The target is a ubiquitin-like protease family domain-containing protein from the dodder Cuscuta: MTLIPYNTGNHWVLVAIDMAAETIYYLDSLGGIPSKDLEEIMNQGVTINHAQKSKKRLNLKWVRVMCPKQTGGVECGCFVMKYMKDIVSDVNRLK

The starting design is an 82-residue minibinder: QKLLYNFIKFLRERKGASGGGAFAVLDAQSPSAKRLMAKIDRLLDEYEKAKSLPDKERERKFRDLNRRDHDALIDYQREILQ

This is the structural model for those sequences.
């Protein structure tokens, strides 16, 4: 499992990558969807890393995770930090 | 481990295409990740204590904590990319 905190300039989100499951989990404390730029970068990175390890076809999917949402305007860093701590403690929390 | 390093190198080479967002990569099993988790525990404790502050002071503290969160993630990124 690879955890990638990502900042869009004004907002922190968390991307969690499970290469064994070929799944990218997206956690956004504001409930948004991943931007096209973010999807492109992550898809390209995962595809390149997969190609270095395997000749088999990659069936990558994105999952928006049900996670606690912020009610204030300045709390996104706290939520991302909490998501990461929870996932490090128990990766099944994504399911 | 080798997969994580290759992925980090790819993301760094693409840094200009992302529009200037900052990022860090966390390998949950590494010693560097455990050190980051300890910093996170302290920051989350400060968030909990700050929730009871008056609104203006609370917002000011949350902005400070968000910046410290960012700095901790950047420091982690620097550690794993050396």
């Amino acid at each position: 499992m690879t955890l990638i905190p990502y900042n869009t300039g004004n907002h922190w989100v968390l991307v969690a990558i499970d290469m064994a499951a070929e799944t990218i989990y997206y956690l956004d404390s504001l409930g948004g969807i991943p931007s096209k730029d973010l999807e492109e970068i992550m898809n390209q990175g995962v595809t390149i890393n997969h190609a270095q390890k395997s000749k088999k076809r990659l069936n990558l999917k994105w999952v928006r995770v049900m996670c606690p949402k912020q009610t204030g305007g300045v709390e996104c860093g706290c939520f991302v930090m909490k998501y990461m701590k929870d996932i490090v403690s128990d990766v099944n929390r994504l399911k | 481990q080798k997969l994580l390093y290759n992925f980090i190198k790819f993301l760094r080479e693409r840094k200009g295409a992302s529009g200037g967002g900052a990022f860090a990569v966390l390998d949950a099993q590494s010693p560097s990740a455990k050190r980051l988790m300890a910093k996170i525990d302290r920051l989350l404790d400060e968030y909990e204590k700050a929730k009871s502050l008056p609104d203006k002071e609370r917002e000011r503290k949350f902005r400070d904590l968000n910046r410290r969160d960012h700095d901790a993630l950047i420091d982690y990124q620097r550690e794993i990319l050396q």

The site spans a target strand (T2 to N7), nearby W12, and helical stretches around G45 and M81. The binder meets it with three helices and a strand. All structures and changes in binding here are computed, and none is measured. Each round is compared with the reference, the best design so far.

## Round 1

Problem: In which direction does binding move with L3→V and F62→T?

Solution: Downward: predicted binding deteriorates. In the reference, binder L3 in helix 1 touches target K53, and binder F62 in helix 3 covers target V74 and E75. Both replacements are smaller, but the variant cannot be placed reliably, so the cause is unclear.

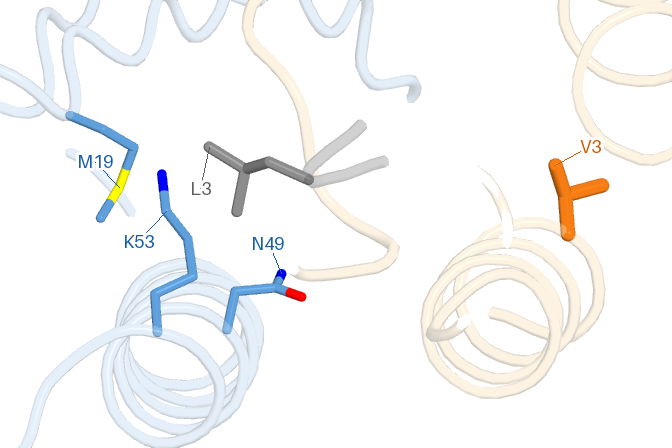
L3→V overlaid on the reference pose near target M19, N49 and K53, with the old side chain gray, the new one orange and target residues blue. Dashes in these pictures mark polar contacts in a single prediction; the discussion ignores those that don't recur across predictions.

## Round 2

Problem: What is the verdict on F10→H with D69→E?

Solution: Indifferent: little change is predicted. Helix 1 position 10 trades target G45 and I48 for I41, keeping Q44. In helix 3, the longer acid at 69 retains target M81 and adds G77. Gains and losses may cancel.

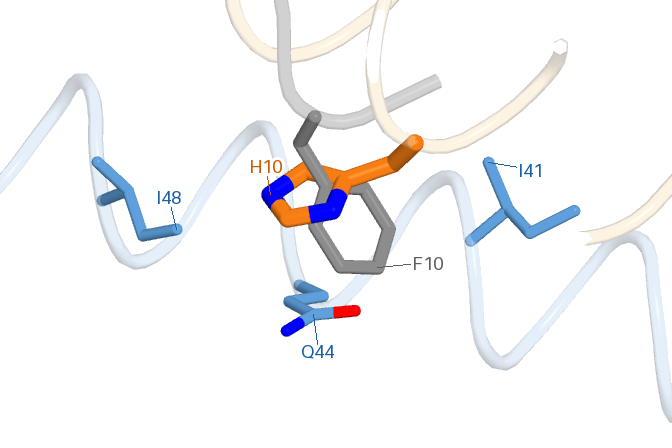
F10→H with target I41, Q44 and I48, the old binder overlaid on the new pose.

## Round 3

Problem: Do R12→L and A28→I disrupt association?

Solution: No, they are predicted to promote it. Binder R12 in helix 1 has no consistent partner, whereas leucine reaches target I41. Loop position 28 stays against target V88 with a larger side chain. Both plausibly bury more nonpolar surface, though their shares cannot be separated. This variant becomes the reference.

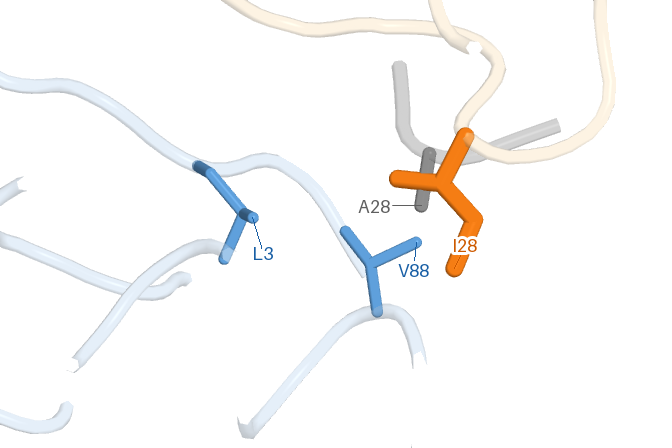
A28→I beside target L3 and V88.

## Round 4

Problem: Does A22→E bring stronger binding?

Solution: No, modelled binding weakens. This loop position exchanges contact with target Y6 for a backbone hydrogen bond to N7, while binder G21 and F23 lose backbone bonds to target N7 and P5. The larger side chain may unsettle the loop.

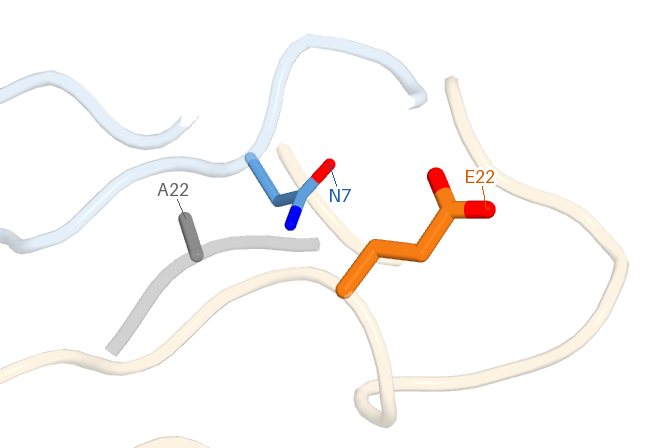
A22→E near target N7, the old binder overlaid on the new pose.

## Round 5

Problem: Is binding lower or higher after L73→W?

Solution: Much lower, by prediction. Binder L73 in helix 3 nestles among target P5, W12 and M81. Tryptophan is probably too bulky for that space, although the variant gives no dependable pose to confirm it.

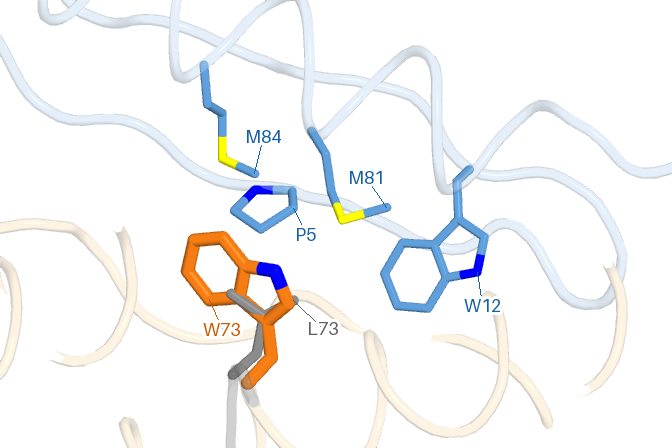
L73→W among target P5, W12, M81 and M84.

## Round 6

Problem: D69→F would impair recognition. True?

Solution: Not true; predicted recognition improves greatly. Aspartate at this helix 3 position touches only target M81, while phenylalanine reaches W12, G77, V80, M81 and M84. The ring appears to fill a hydrophobic pocket poorly suited to a charge. This variant is the new reference.

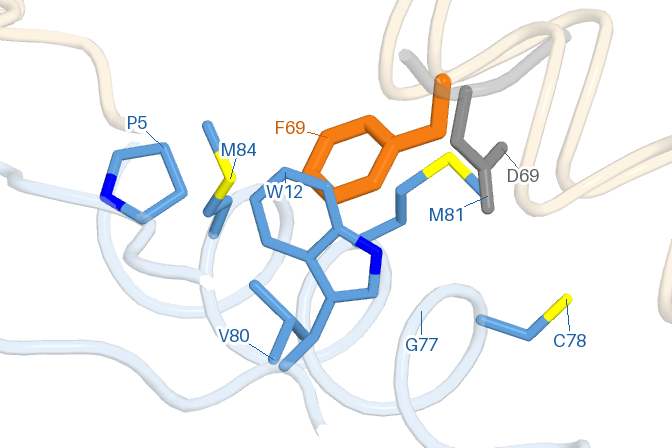
D69→F with target W12, G77, V80, M81 and M84.

## Round 7

Problem: Which way does binding go with G21→I and I28→D?

Solution: Neither way appreciably, in the prediction. Loop position 21 keeps its backbone bond to target N7. Aspartate at 28 gives up contacts with target M1, L3 and V88, including a backbone bond to M1. The pose shifts, and new contacts from binder F7 to target I4 and I17 may compensate.

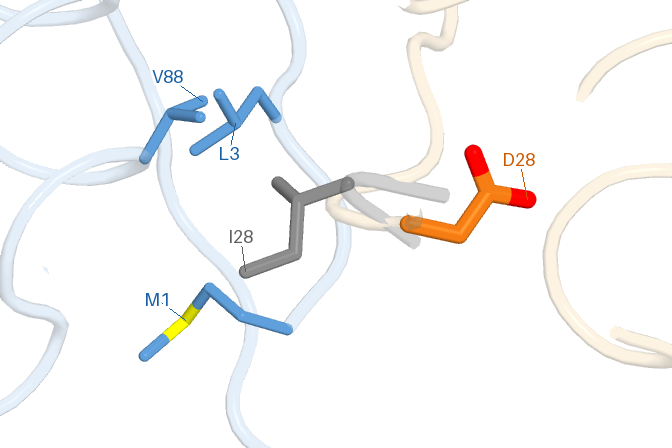
I28→D near target M1, L3 and V88.

## Round 8

Problem: What is the verdict on A22→R with D41→E?

Solution: Unfavorable: weaker binding is expected. Loop position 22 retains its backbone bond to target N7. In helix 2, binder D41 forms a salt bridge with target K85, which glutamate only grazes. Keeping the charge does not preserve the geometry, though either substitution could be responsible.

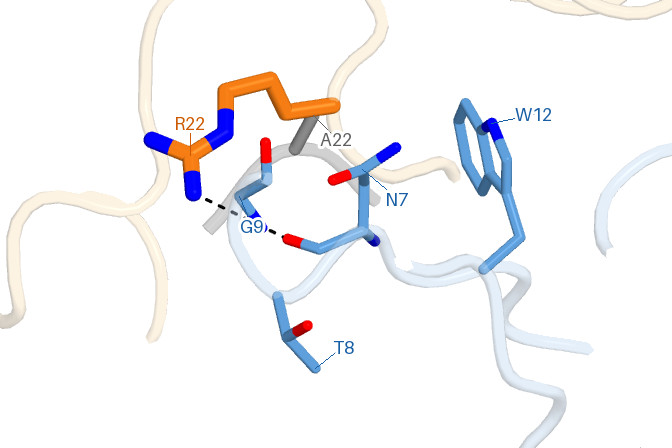
A22→R beside target N7, T8, G9 and W12.

## Round 9

Problem: Does F23→I disrupt association?

Solution: Yes, the model has it disrupted. The loop's phenylalanine lies against target I4 and Y6, whereas isoleucine just brushes P5. Backbone bonds from binder A22 and A24 to target N7 and P5 also vanish, suggesting that the ring steadies the strand pairing.

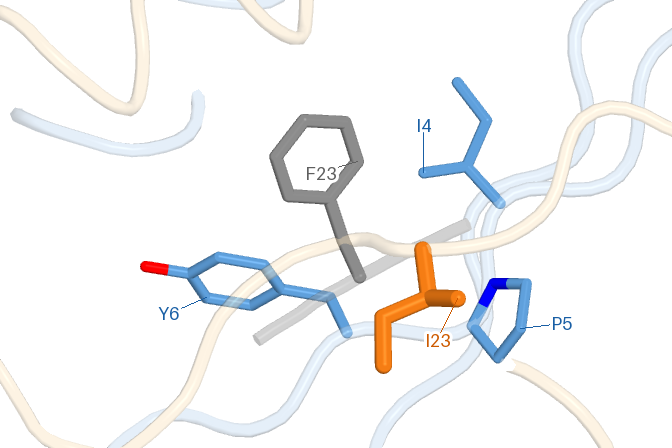
F23→I with target I4, P5 and Y6.

## Round 10

Problem: Do L3→Q and L26→S strengthen binding?

Solution: No, predicted binding weakens. Binder position 3 nearly loses touch with target Q52. In the strand, binder L26 contacts target L3 and P5 and bonds to the L3 backbone, but serine meets only T2. A small polar residue probably anchors the strand less well, although its effect is not isolated.

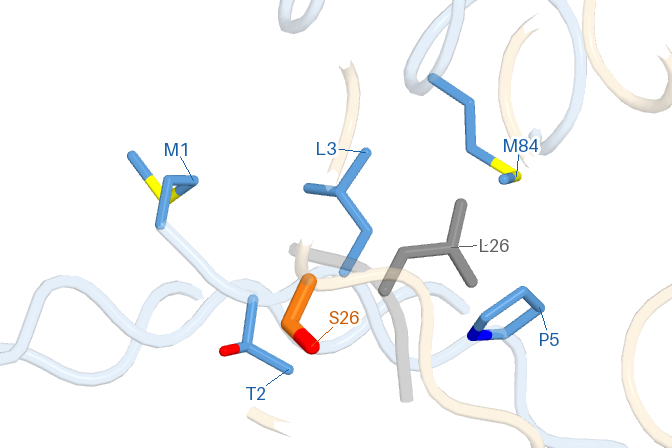
L26→S near target T2, L3 and P5.

## Round 11

Problem: Is binding lower or higher after L3→H and Y47→R?

Solution: Computed binding is far lower. Binder position 3 still meets target Q52. In helix 2, binder Y47 hydrogen-bonds to target E75 and rests against E75, C78 and K82. Arginine keeps only C78 and brings positive charge near K82, so repulsion and lost contacts are likely contributors.

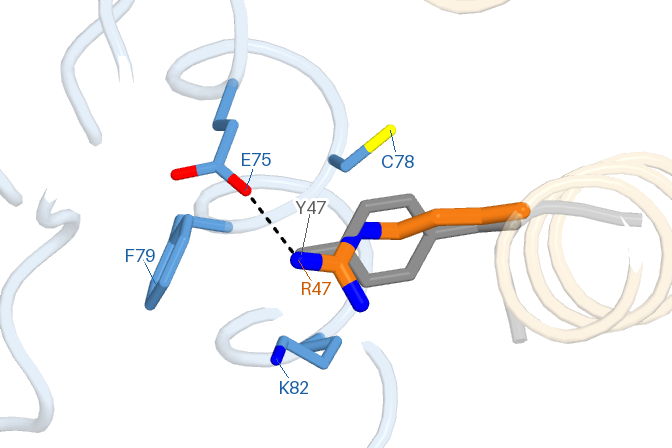
Y47→R with target E75, C78 and K82.

## Round 12

Problem: G20→L would impair recognition. True?

Solution: True, according to the prediction. This loop glycine skims target N7, T8 and G9. Leucine makes fuller contact with N7, but binder A22 loses its backbone bond to that residue. The loop may depend on glycine's flexibility.

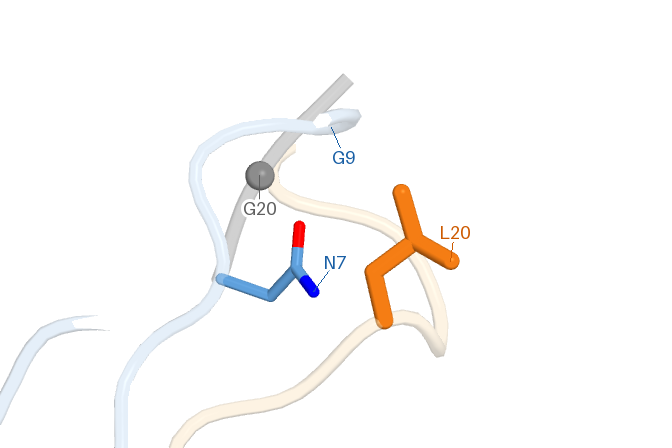
G20→L near target N7 and G9, the old binder overlaid on the new pose.

## Round 13

Problem: In which direction do F23→W and F69→V move binding?

Solution: Steeply downward, as modelled. Tryptophan at 23 keeps target Y6 but loses I4. Valine at 69 keeps target G77 and M81 but loses W12, V80 and M84. An underfilled pocket would fit round 6, though both substitutions may contribute.

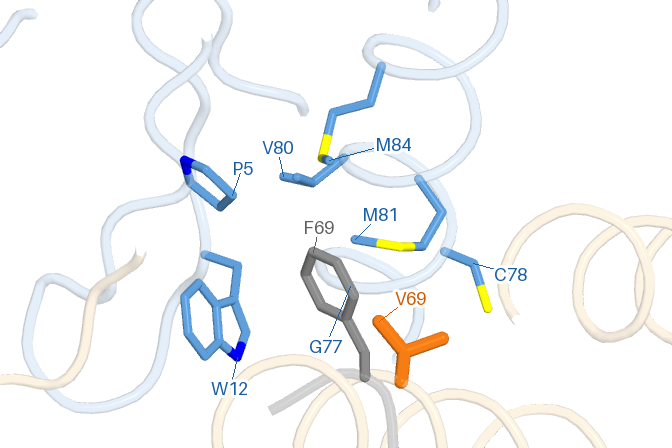
F69→V among target W12, G77, V80, M81 and M84.

## Round 14

Problem: What is the verdict on L4→R with F69→I?

Solution: Very unfavorable: much weaker binding is predicted. Binder L4 in helix 1 touches target G45, V46 and N49, while arginine finds no lasting partner. Isoleucine at 69 meets target G77, C78 and M81 but, like valine, misses W12, V80 and M84. Hydrophobicity without the ring's reach seems insufficient, though the second substitution clouds the comparison.

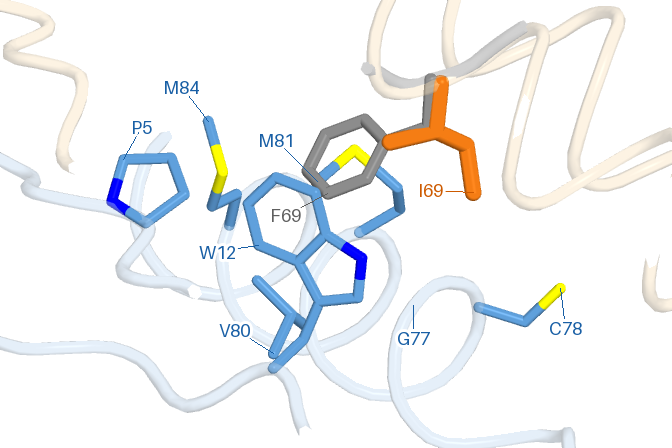
F69→I with target W12, G77, C78, V80, M81 and M84.

## Round 15

Problem: Do I8→A and I28→V disrupt association?

Solution: Yes, predicted association suffers. Shortening binder I8 in helix 1 removes its contact with target M42, and binder L4 also leaves target G45 and V46. Valine at 28 retains target M1, L3 and V88. This hints at helix 1 as the cause without establishing it.

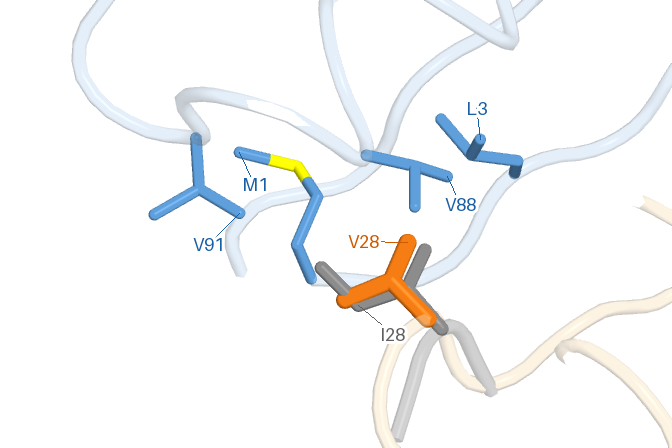
I28→V beside target M1, L3, V88 and V91.

## Round 16

Problem: Do L11→I and L26→I bring stronger binding?

Solution: Yes, stronger binding is predicted. Helix 1 position 11 still touches target I41 and Q44, and strand position 26 keeps target L3 and P5, backbone bond included. Isoleucine generally favors strands, but the contacts do not explain the gain. This variant becomes the reference.

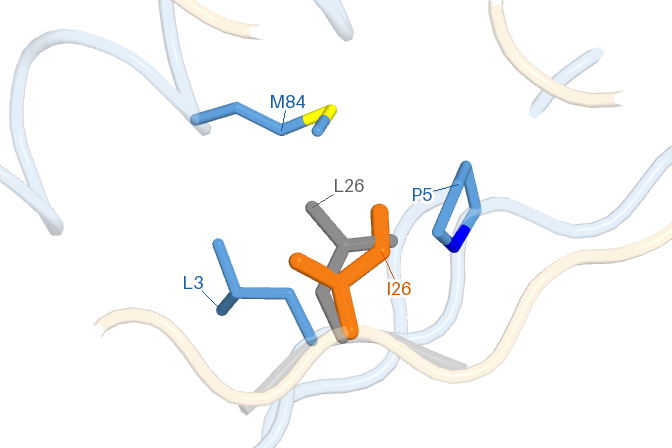
L26→I with target L3, P5 and M84.

## What the target wants

The best design carries L11→I, R12→L, L26→I, A28→I and D69→F, and is predicted to bind far better than the start: QKLLYNFIKFILERKGASGGGAFAVIDIQSPSAKRLMAKIDRLLDEYEKAKSLPDKERERKFRDLNRRFHDALIDYQREILQ

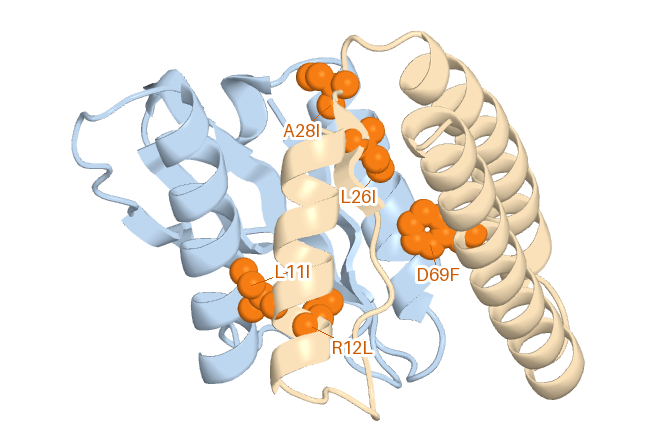
The final complex, with the target pale blue, the binder pale orange and side chains that differ from the start as orange spheres.

Most clearly, the predictions favor phenylalanine at binder position 69, in the pocket lined by target W12, V80, M81 and M84, with leucine beside it at 73. They favor backbone pairing with the target strand, supported by a flexible binder G20, a small A22, the F23 ring and a nonpolar residue at 26.

Evidence from paired substitutions is less certain. It favors aliphatic side chains at binder positions 4, 8, 11 and 12, facing the target's I41 to N49 helix. It also favors keeping binder D41 opposite target K85, binder Y47 by target E75, and binder F62 over target V74. Position 28 appears more tolerant.

The predictions argue against tryptophan at binder position 73, aspartate or branched aliphatic residues at 69, long side chains at 20 and 22, and probably positive charge at 47, next to target K82.